Mutating a minibinder against a bacterial monooxygenase

The starting design was a minibinder of 92 residues, built from helices and a short stretch of β-sheet. It had no reliably predicted position on its target, a bacterial monooxygenase. All structures and outcomes described here came from computer prediction, and none was tested in the laboratory.

The target sequence was: MSDGKVFLYAEIQVSIPFAELDWAPINLAMKQEKGLNSKTWLSGINTNTIGGFYEFDSRADAKTYAEGYLAHAAKQLGGDLSVKFFDAGVVAEASRGIGSPYYSESRLSNPDRHAEKSKLAVVAETA

The starting binder sequence was: GSDIVAGLSEEEVREVIRQLIRIVENLAIGGDEPVKLRVGDQFFVLEPNTPRTIRFLKRIVEELMENVRENGYDPEDYEIAREILEELEELQ

Predicted starting complex, target first:
């Protein structure tokens, strides 16, 4: 079982469209999440779902997030959560070959992602 | 569309069954906790005590029963799954 990079796909069955979601505070909170490198927001086409495609450093970080924050968010929204984990390592060569941004050299050399994830700095500002 | 339990190993089937036993026990006593279920590399969190959740769980159990039969897994697991299905039918 790989301990490396994982993609997490999640969707929550909701009663509101994405356009009504106040996503900006959620993005700020996610920038502090351990091991979360990126999220692409997803809006279901006529399925009343709001979701995400997440990039995590490890399966453990993805699992903690899904069972913690996402489970809590689904309860707050009164919606059903569905999550699937994907091995991001085994598909790397194939994904690079078709232009996936998750495996580019610039992606690996971006130091600002770690700085943006500093929970200590954000806590000091908001506490 | 897709069959949620397709491709599960015998051990993964047993793990889903163990979770379902606990879930049904909690639902039977009127538990208000969200229903959490892991199926292979999938994870679901559902509202308790809704017809939608009961239908979903029944579907999972029916798919497990078929998976056990088709793959020649332990027939005792088929029987346990059938008992779970009966308990779900008692709930809704």
């Amino acid at each position: 079982m790989s301990d490396g990079k994982v993609f997490l796909y999640a969707e929550i069955q909701v009663s509101i469209p994405f356009a009504e979601l106040d996503w900006a505070p959620i993005n700020l909170a996610m920038k502090q999440e351990k091991g979360l490198n990126s999220k692409t927001w997803l809006s279901g086409i006529n399925t009343n779902t709001i979701g995400g495609f997440y990039e995590f450093d490890s399966r453990a970080d993805a699992k903690t997030y899904a069972e913690g924050y996402l489970a809590h968010a689904a309860k707050q929204l009164g919606g059903d959560l569905s999550v699937k984990f994907f091995d991001a390592g085994v598909v790397a060569e194939a994904s690079r070959g078709i232009g996936s941004p998750y495996y580019s050299e610039s992606r690996l050399s971006n130091p600002d992602r770690h700085a943006e994830k500093s929970k200590l700095a954000v806590v000091a500002e908001t506490a | 569309g897709s069959d949620i339990v397709a491709g599960l190993s015998e051990e993964e089937v047993r793990e889903v069954i163990r979770q379902l036993i606990r879930i049904v026990e909690n639902l039977a006593i009127g538990g208000d906790e969200p229903v959490k279920l892991r199926v292979g590399d999938q994870f679901f969190v559902l509202e308790p005590n809704t017809p939608r959740t009961i239908r979903f769980l029944k579907r999972i159990v029916e798919e497990l029963m078929e998976n056990v039969r088709e793959n020649g897994y332990d027939p005792e697991d088929y029987e346990i799954a059938r008992e779970i299905l009966e308990e779900l039918e008692e709930l809704q």

Each mutant was made from the best design so far and compared with it, beginning with the starting design.

The first mutant had glutamate in place of Asp41, in a loop of the binder. In the modelled complex, it bound less favorably than the starting design. The mutation kept the negative charge and lengthened the side chain by one carbon. Neither version settled into a dependable position on the target, so there were no contacts to explain the difference.

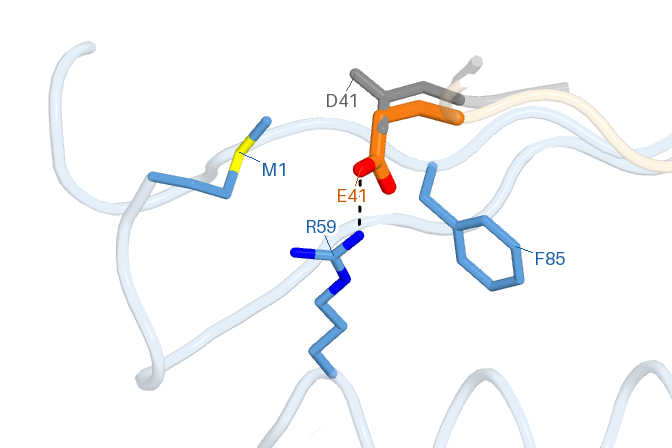
Glutamate in place of binder Asp41, with target Met1, Arg59 and Phe85; in the close-ups, the old side chain is gray, the new one orange and the target's residues blue. Throughout, dashed lines are the polar contacts of just the one model drawn; the text goes by what most predictions agree on, which may be fewer bonds.

Isoleucine was then tried in place of the same Asp41, and its predicted effect was to weaken binding. This time the charge gave way to a branched hydrocarbon, but the binder's position remained uncertain. Aspartate often suits tight turns, which might explain why it fared better than either replacement. It stayed.

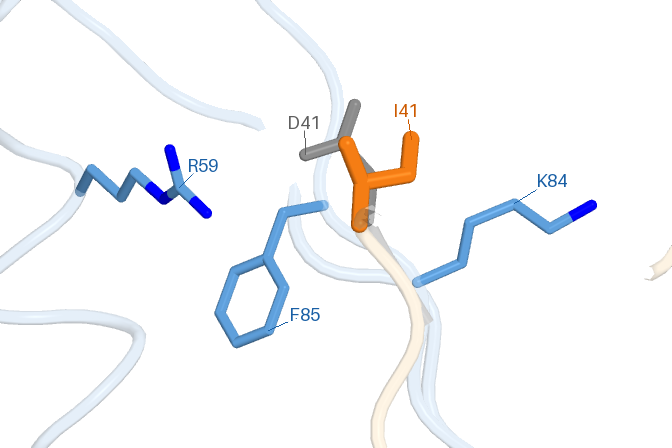
Isoleucine in place of binder Asp41, with target Arg59, Lys84 and Phe85.

With isoleucine in place of Gln42, in its second strand, the binder was expected to hold the target more loosely. Isoleucine generally favors β-strands, but that tendency was not enough here. With no trustworthy arrangement of the complex before or after, the cause could not be traced, and the starting design remained the best so far.

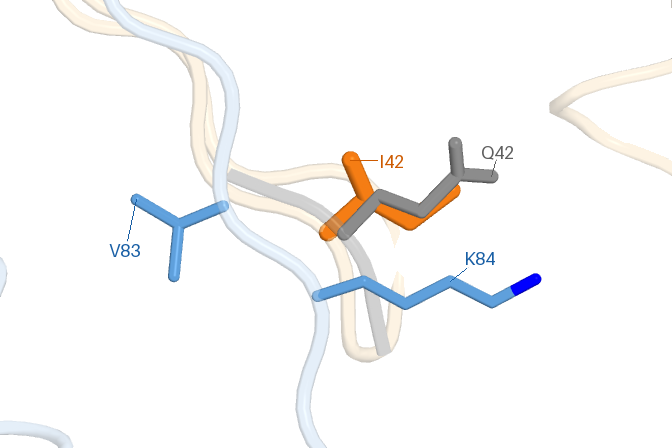
Isoleucine in place of binder Gln42, with target Val83 and Lys84.

Alanine in place of Val45, further along that strand, yielded a tighter binder in the prediction. The design now took up a well-defined position. Binder Ala45 rested against target Ala71, in a helix, and Leu81, in a strand, and its backbone formed a hydrogen bond with the backbone of Leu81.

Hydrogen bonds between the backbones of two strands are how a β-sheet grows, and they require a close approach. A plausible reading was that the branched valine had been too bulky, whereas alanine's single methyl group let the strands meet. This mutant became the best design so far.

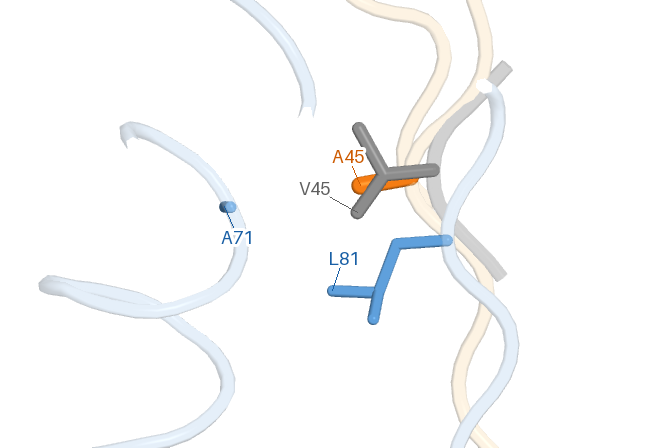
Alanine in place of binder Val45, with target Ala71 and Leu81.

Tyrosine in place of Arg52, in the binder's second helix, gave a predicted affinity that was severely compromised. The arginine had formed a salt bridge with target Asp80, and without it the binder no longer had a clear position. Tyrosine can donate a hydrogen bond but carries no positive charge, so the loss of that pairing was a likely cause. Arg52 was retained.

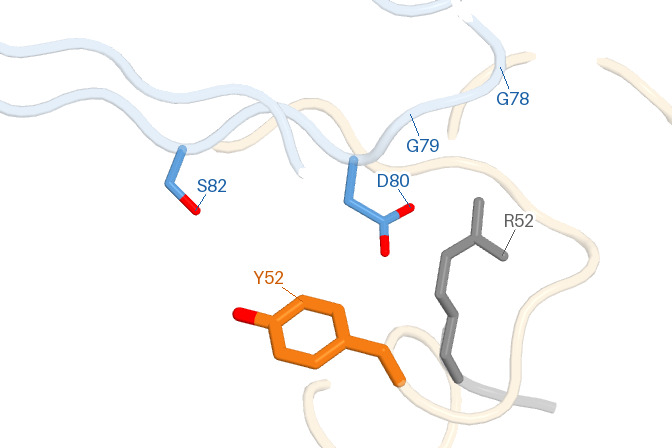
Tyrosine in place of binder Arg52, with target Gly78, Gly79, Asp80 and Ser82.

For this binder, tyrosine in place of Phe44 was computed to be roughly neutral for binding. Both side chains lay against target Ser82 from the binder's second strand. The aromatic ring was preserved, and the added hydroxyl apparently neither helped nor got in the way. With no clear gain, the design kept its phenylalanine.

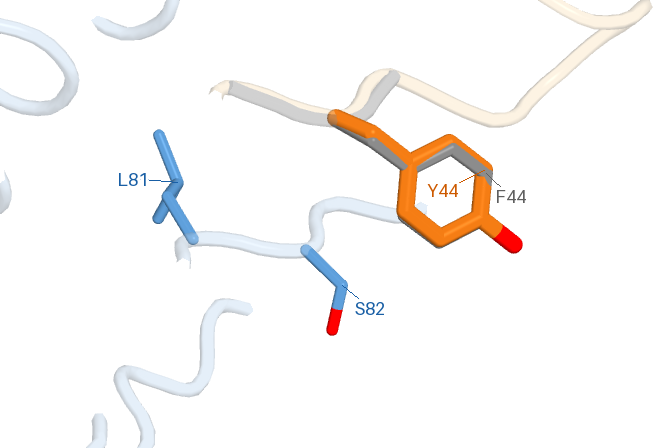
Tyrosine in place of binder Phe44, with target Leu81 and Ser82.

The mutant with leucine in place of Phe43 bound far less favorably in the model than the best design so far. Side chains alternate between the faces of a strand, so this one pointed away from its neighbor at position 44. Phe43 had nestled among target Ala66 and Glu67, on the helix, and Leu81 and Val83, on the strand, while sharing a backbone hydrogen bond with Val83.

With leucine, the binder could no longer be placed with confidence. Leucine is also hydrophobic, but it is smaller and not flat, and it probably filled the space between helix and strand less well. The mutation was discarded.

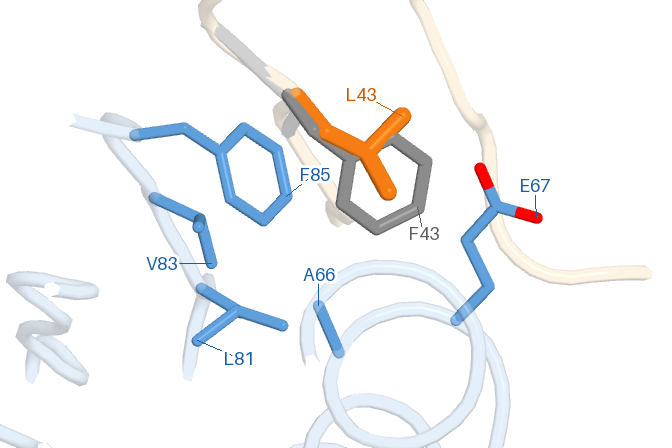
Leucine in place of binder Phe43, with the mutant laid onto the earlier design's pose and target Ala66, Glu67, Leu81, Val83 and Phe85 drawn.

The predicted effect of tyrosine in place of Leu46, also in the second strand, was to strengthen binding. Leucine had leaned on target Asp80, and tyrosine did the same. Elsewhere, binder Arg52 gained a contact with target Gln13. The broad ring may have covered the target's surface better or helped to position the arginine, although the contacts could not separate these possibilities. Tyr46 was carried forward alongside Ala45.

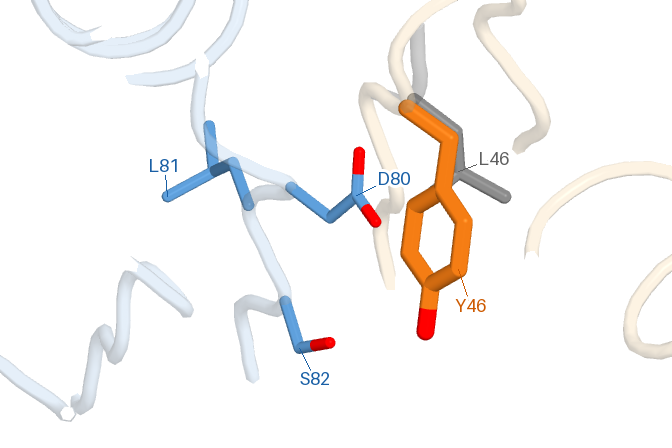
Tyrosine in place of binder Leu46, with target Asp80, Leu81 and Ser82.

Once lysine stood in place of Glu47, in the loop just after that strand, the binder was predicted to grip the target more tightly. Glutamate had touched target Gly78 and had used its backbone to make a hydrogen bond with Asp80. Lysine kept these interactions, and it added a hydrogen bond to the backbone of Gly78 and a salt bridge with Asp80.

The chemistry suggested a simple explanation. A negative side chain near an aspartate had become a positive one, which could also donate a hydrogen bond to a backbone oxygen. This mutant, carrying Ala45, Tyr46 and Lys47, became the best design so far.

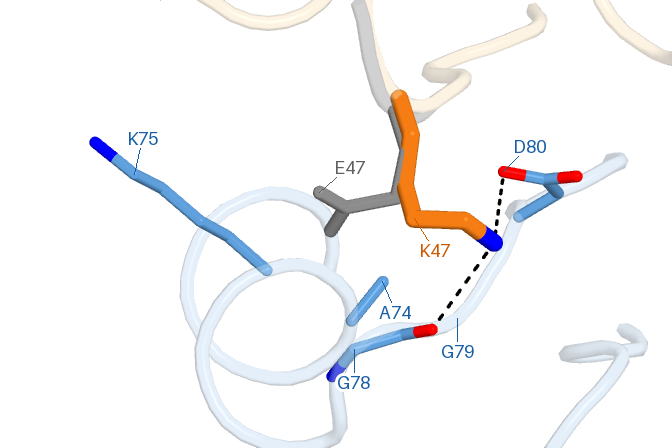
Lysine in place of binder Glu47, with target Ala74, Lys75, Gly78, Gly79 and Asp80.

Aspartate in place of Asn26, in the binder's first helix, yielded a design about equivalent to the best so far in predicted binding. Neither residue made a lasting contact with the target, so the new negative charge presumably had little there to attract or repel. The mutation was not kept.

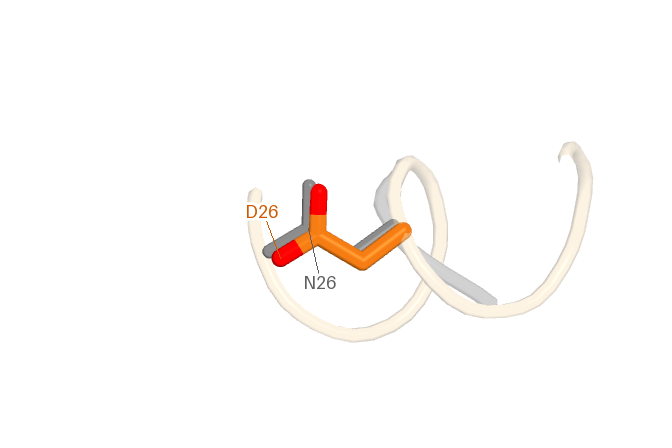
Aspartate in place of binder Asn26, with no target residue near enough to be drawn.

Tryptophan in place of Phe43 left the computed affinity badly compromised. The phenylalanine's fit against target Ala66, Glu67, Leu81 and Val83 gave way to a complex with no reliable arrangement. Tryptophan is aromatic, but its double ring may have been too large to allow the backbone to pair with Val83. Taken with the leucine mutant, this suggested a site that was selective for size and shape, and Phe43 stayed.

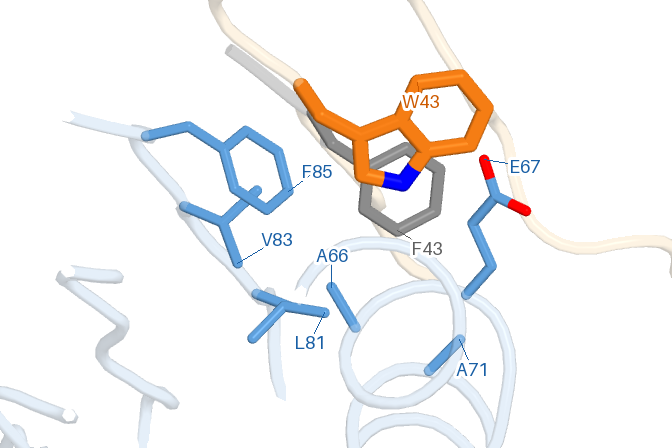
Tryptophan in place of binder Phe43, with target Ala66, Glu67, Ala71, Leu81, Val83 and Phe85.

Asparagine in place of Tyr46 greatly hindered predicted binding. The tyrosine had lain against target Asp80, whereas the asparagine mutant found no settled position. Leucine and tyrosine had both supported the complex, so this position seemed to need a sizeable side chain with nonpolar surface, even beside a charged target residue. Asparagine is also a poor strand former, which may have contributed. Tyr46 was retained.

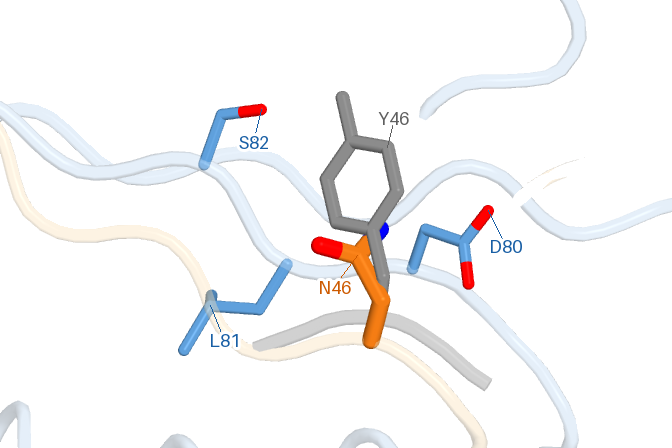
Asparagine in place of binder Tyr46, with target Asp80, Leu81 and Ser82.

In the modelled complex, the mutant with aspartate in place of Glu33 bound about as favorably as the best design so far. From its loop, the glutamate had only grazed target Lys75, and the shorter aspartate made no persistent contact. Binder Arg38 also came close to target Lys63, another positive charge. Neither change appeared to matter much, and the design kept Glu33.

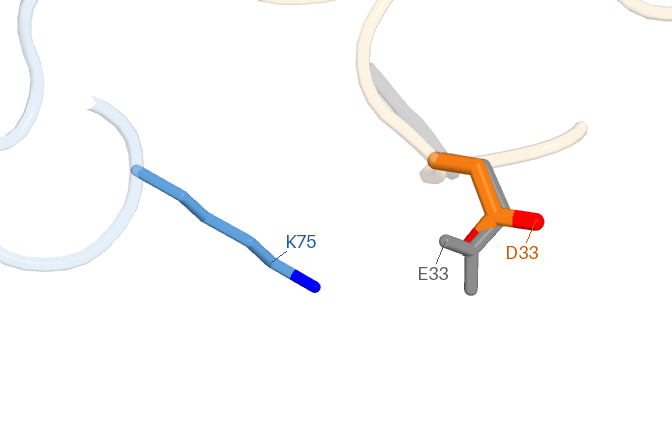
Aspartate in place of binder Glu33, with target Lys75.

Methionine in place of Phe44 was predicted to weaken binding sharply. The ring's contact with target Ser82 was lost, along with any dependable placement of the binder. Since tyrosine had been tolerated here, the result suggested that a rigid, flat ring offered something a flexible hydrophobic chain did not. The mutation was set aside.

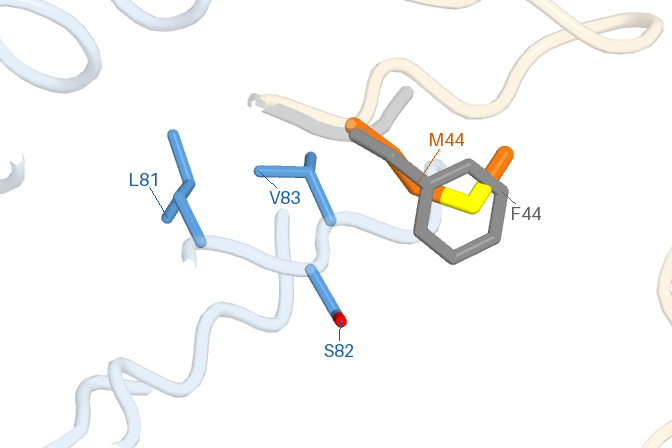
Methionine in place of binder Phe44, with the mutant laid onto the earlier design's pose and target Leu81, Ser82 and Val83 drawn.

With serine in place of Gly1, the binder was expected to hold the target much as before. Neither residue, at the very start of the chain, stayed in touch with the target, so the added side chain had no evident part to play. Gly1 remained.

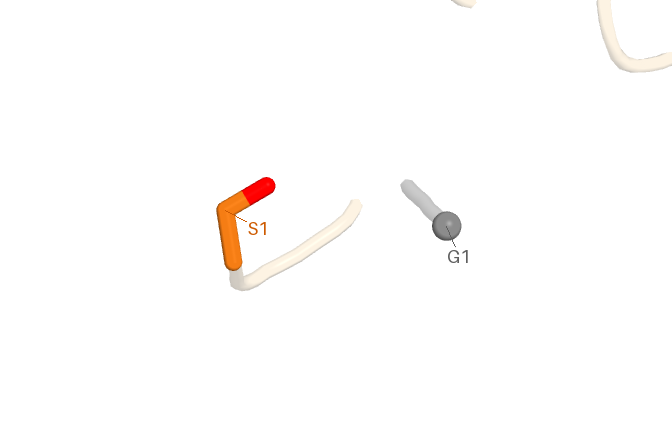
Serine in place of binder Gly1, with the old binder laid onto the new pose and no target residue near enough to be drawn.

Glutamine in place of Phe44 yielded a far looser binder in the prediction. Where the phenylalanine had rested on target Ser82, glutamine left the binder's position undetermined. An amide could in principle form a hydrogen bond with serine, but that possibility did not make up for the ring. Two flexible side chains, one nonpolar and one polar, had now fared poorly here, which strengthened the case for an aromatic residue. Phe44 stayed.

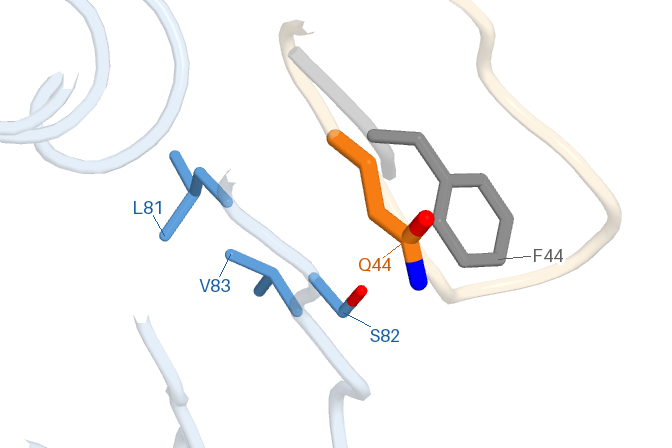
Glutamine in place of binder Phe44, with the mutant laid onto the earlier design's pose and target Leu81, Ser82 and Val83 drawn.

The best design overall therefore carried alanine in place of Val45, tyrosine in place of Leu46 and lysine in place of Glu47. Its predicted binding was far better than that of the starting design, and its interface was modelled with confidence.

Its sequence was: GSDIVAGLSEEEVREVIRQLIRIVENLAIGGDEPVKLRVGDQFFAYKPNTPRTIRFLKRIVEELMENVRENGYDPEDYEIAREILEELEELQ

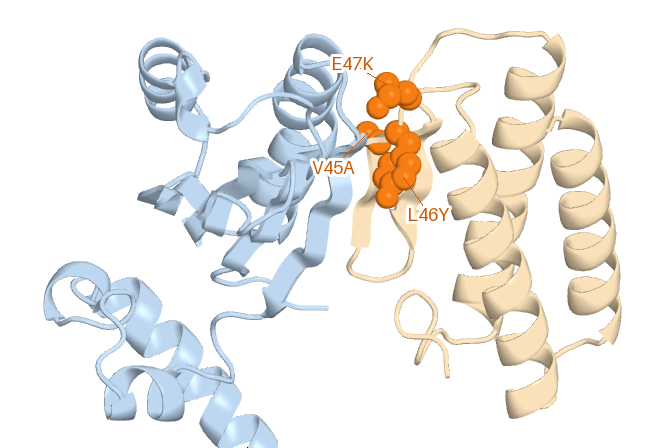
The whole final complex, with the target in pale blue, the binder in pale orange and the side chains that differ from the starting design as orange spheres.

On this target, the predictions favored a binder that laid a strand alongside the target strand running from Asp80 to Phe85. Backbone hydrogen bonds joined binder Asp41 to target Phe85, Phe43 to Val83, and Ala45 to Leu81. Around these, binder Asp41 and Gln42 rested on target Lys84, and binder Pro34 on target Lys75.

On the face of the binder's strand turned toward the target's helix, the predictions favored a close fit, with phenylalanine at position 43 and a small alanine at 45. On the other face, they favored an aromatic ring at 44, over target Ser82, and a large side chain at 46, over target Asp80, where tyrosine did best among those tried. They also favored positive charge around Asp80, supplied by binder Lys47 and Arg52.

The predictions argued against leucine or tryptophan at 43, methionine or glutamine at 44, the bulkier valine at 45, asparagine at 46, a negative charge at 47 and trading the arginine at 52 for tyrosine. The mutations at 41 and 42 were also unfavorable, though they were tested only before the binder had a defined position. Modest changes at 1, 26 and 33, outside the core of the interface, made little predicted difference.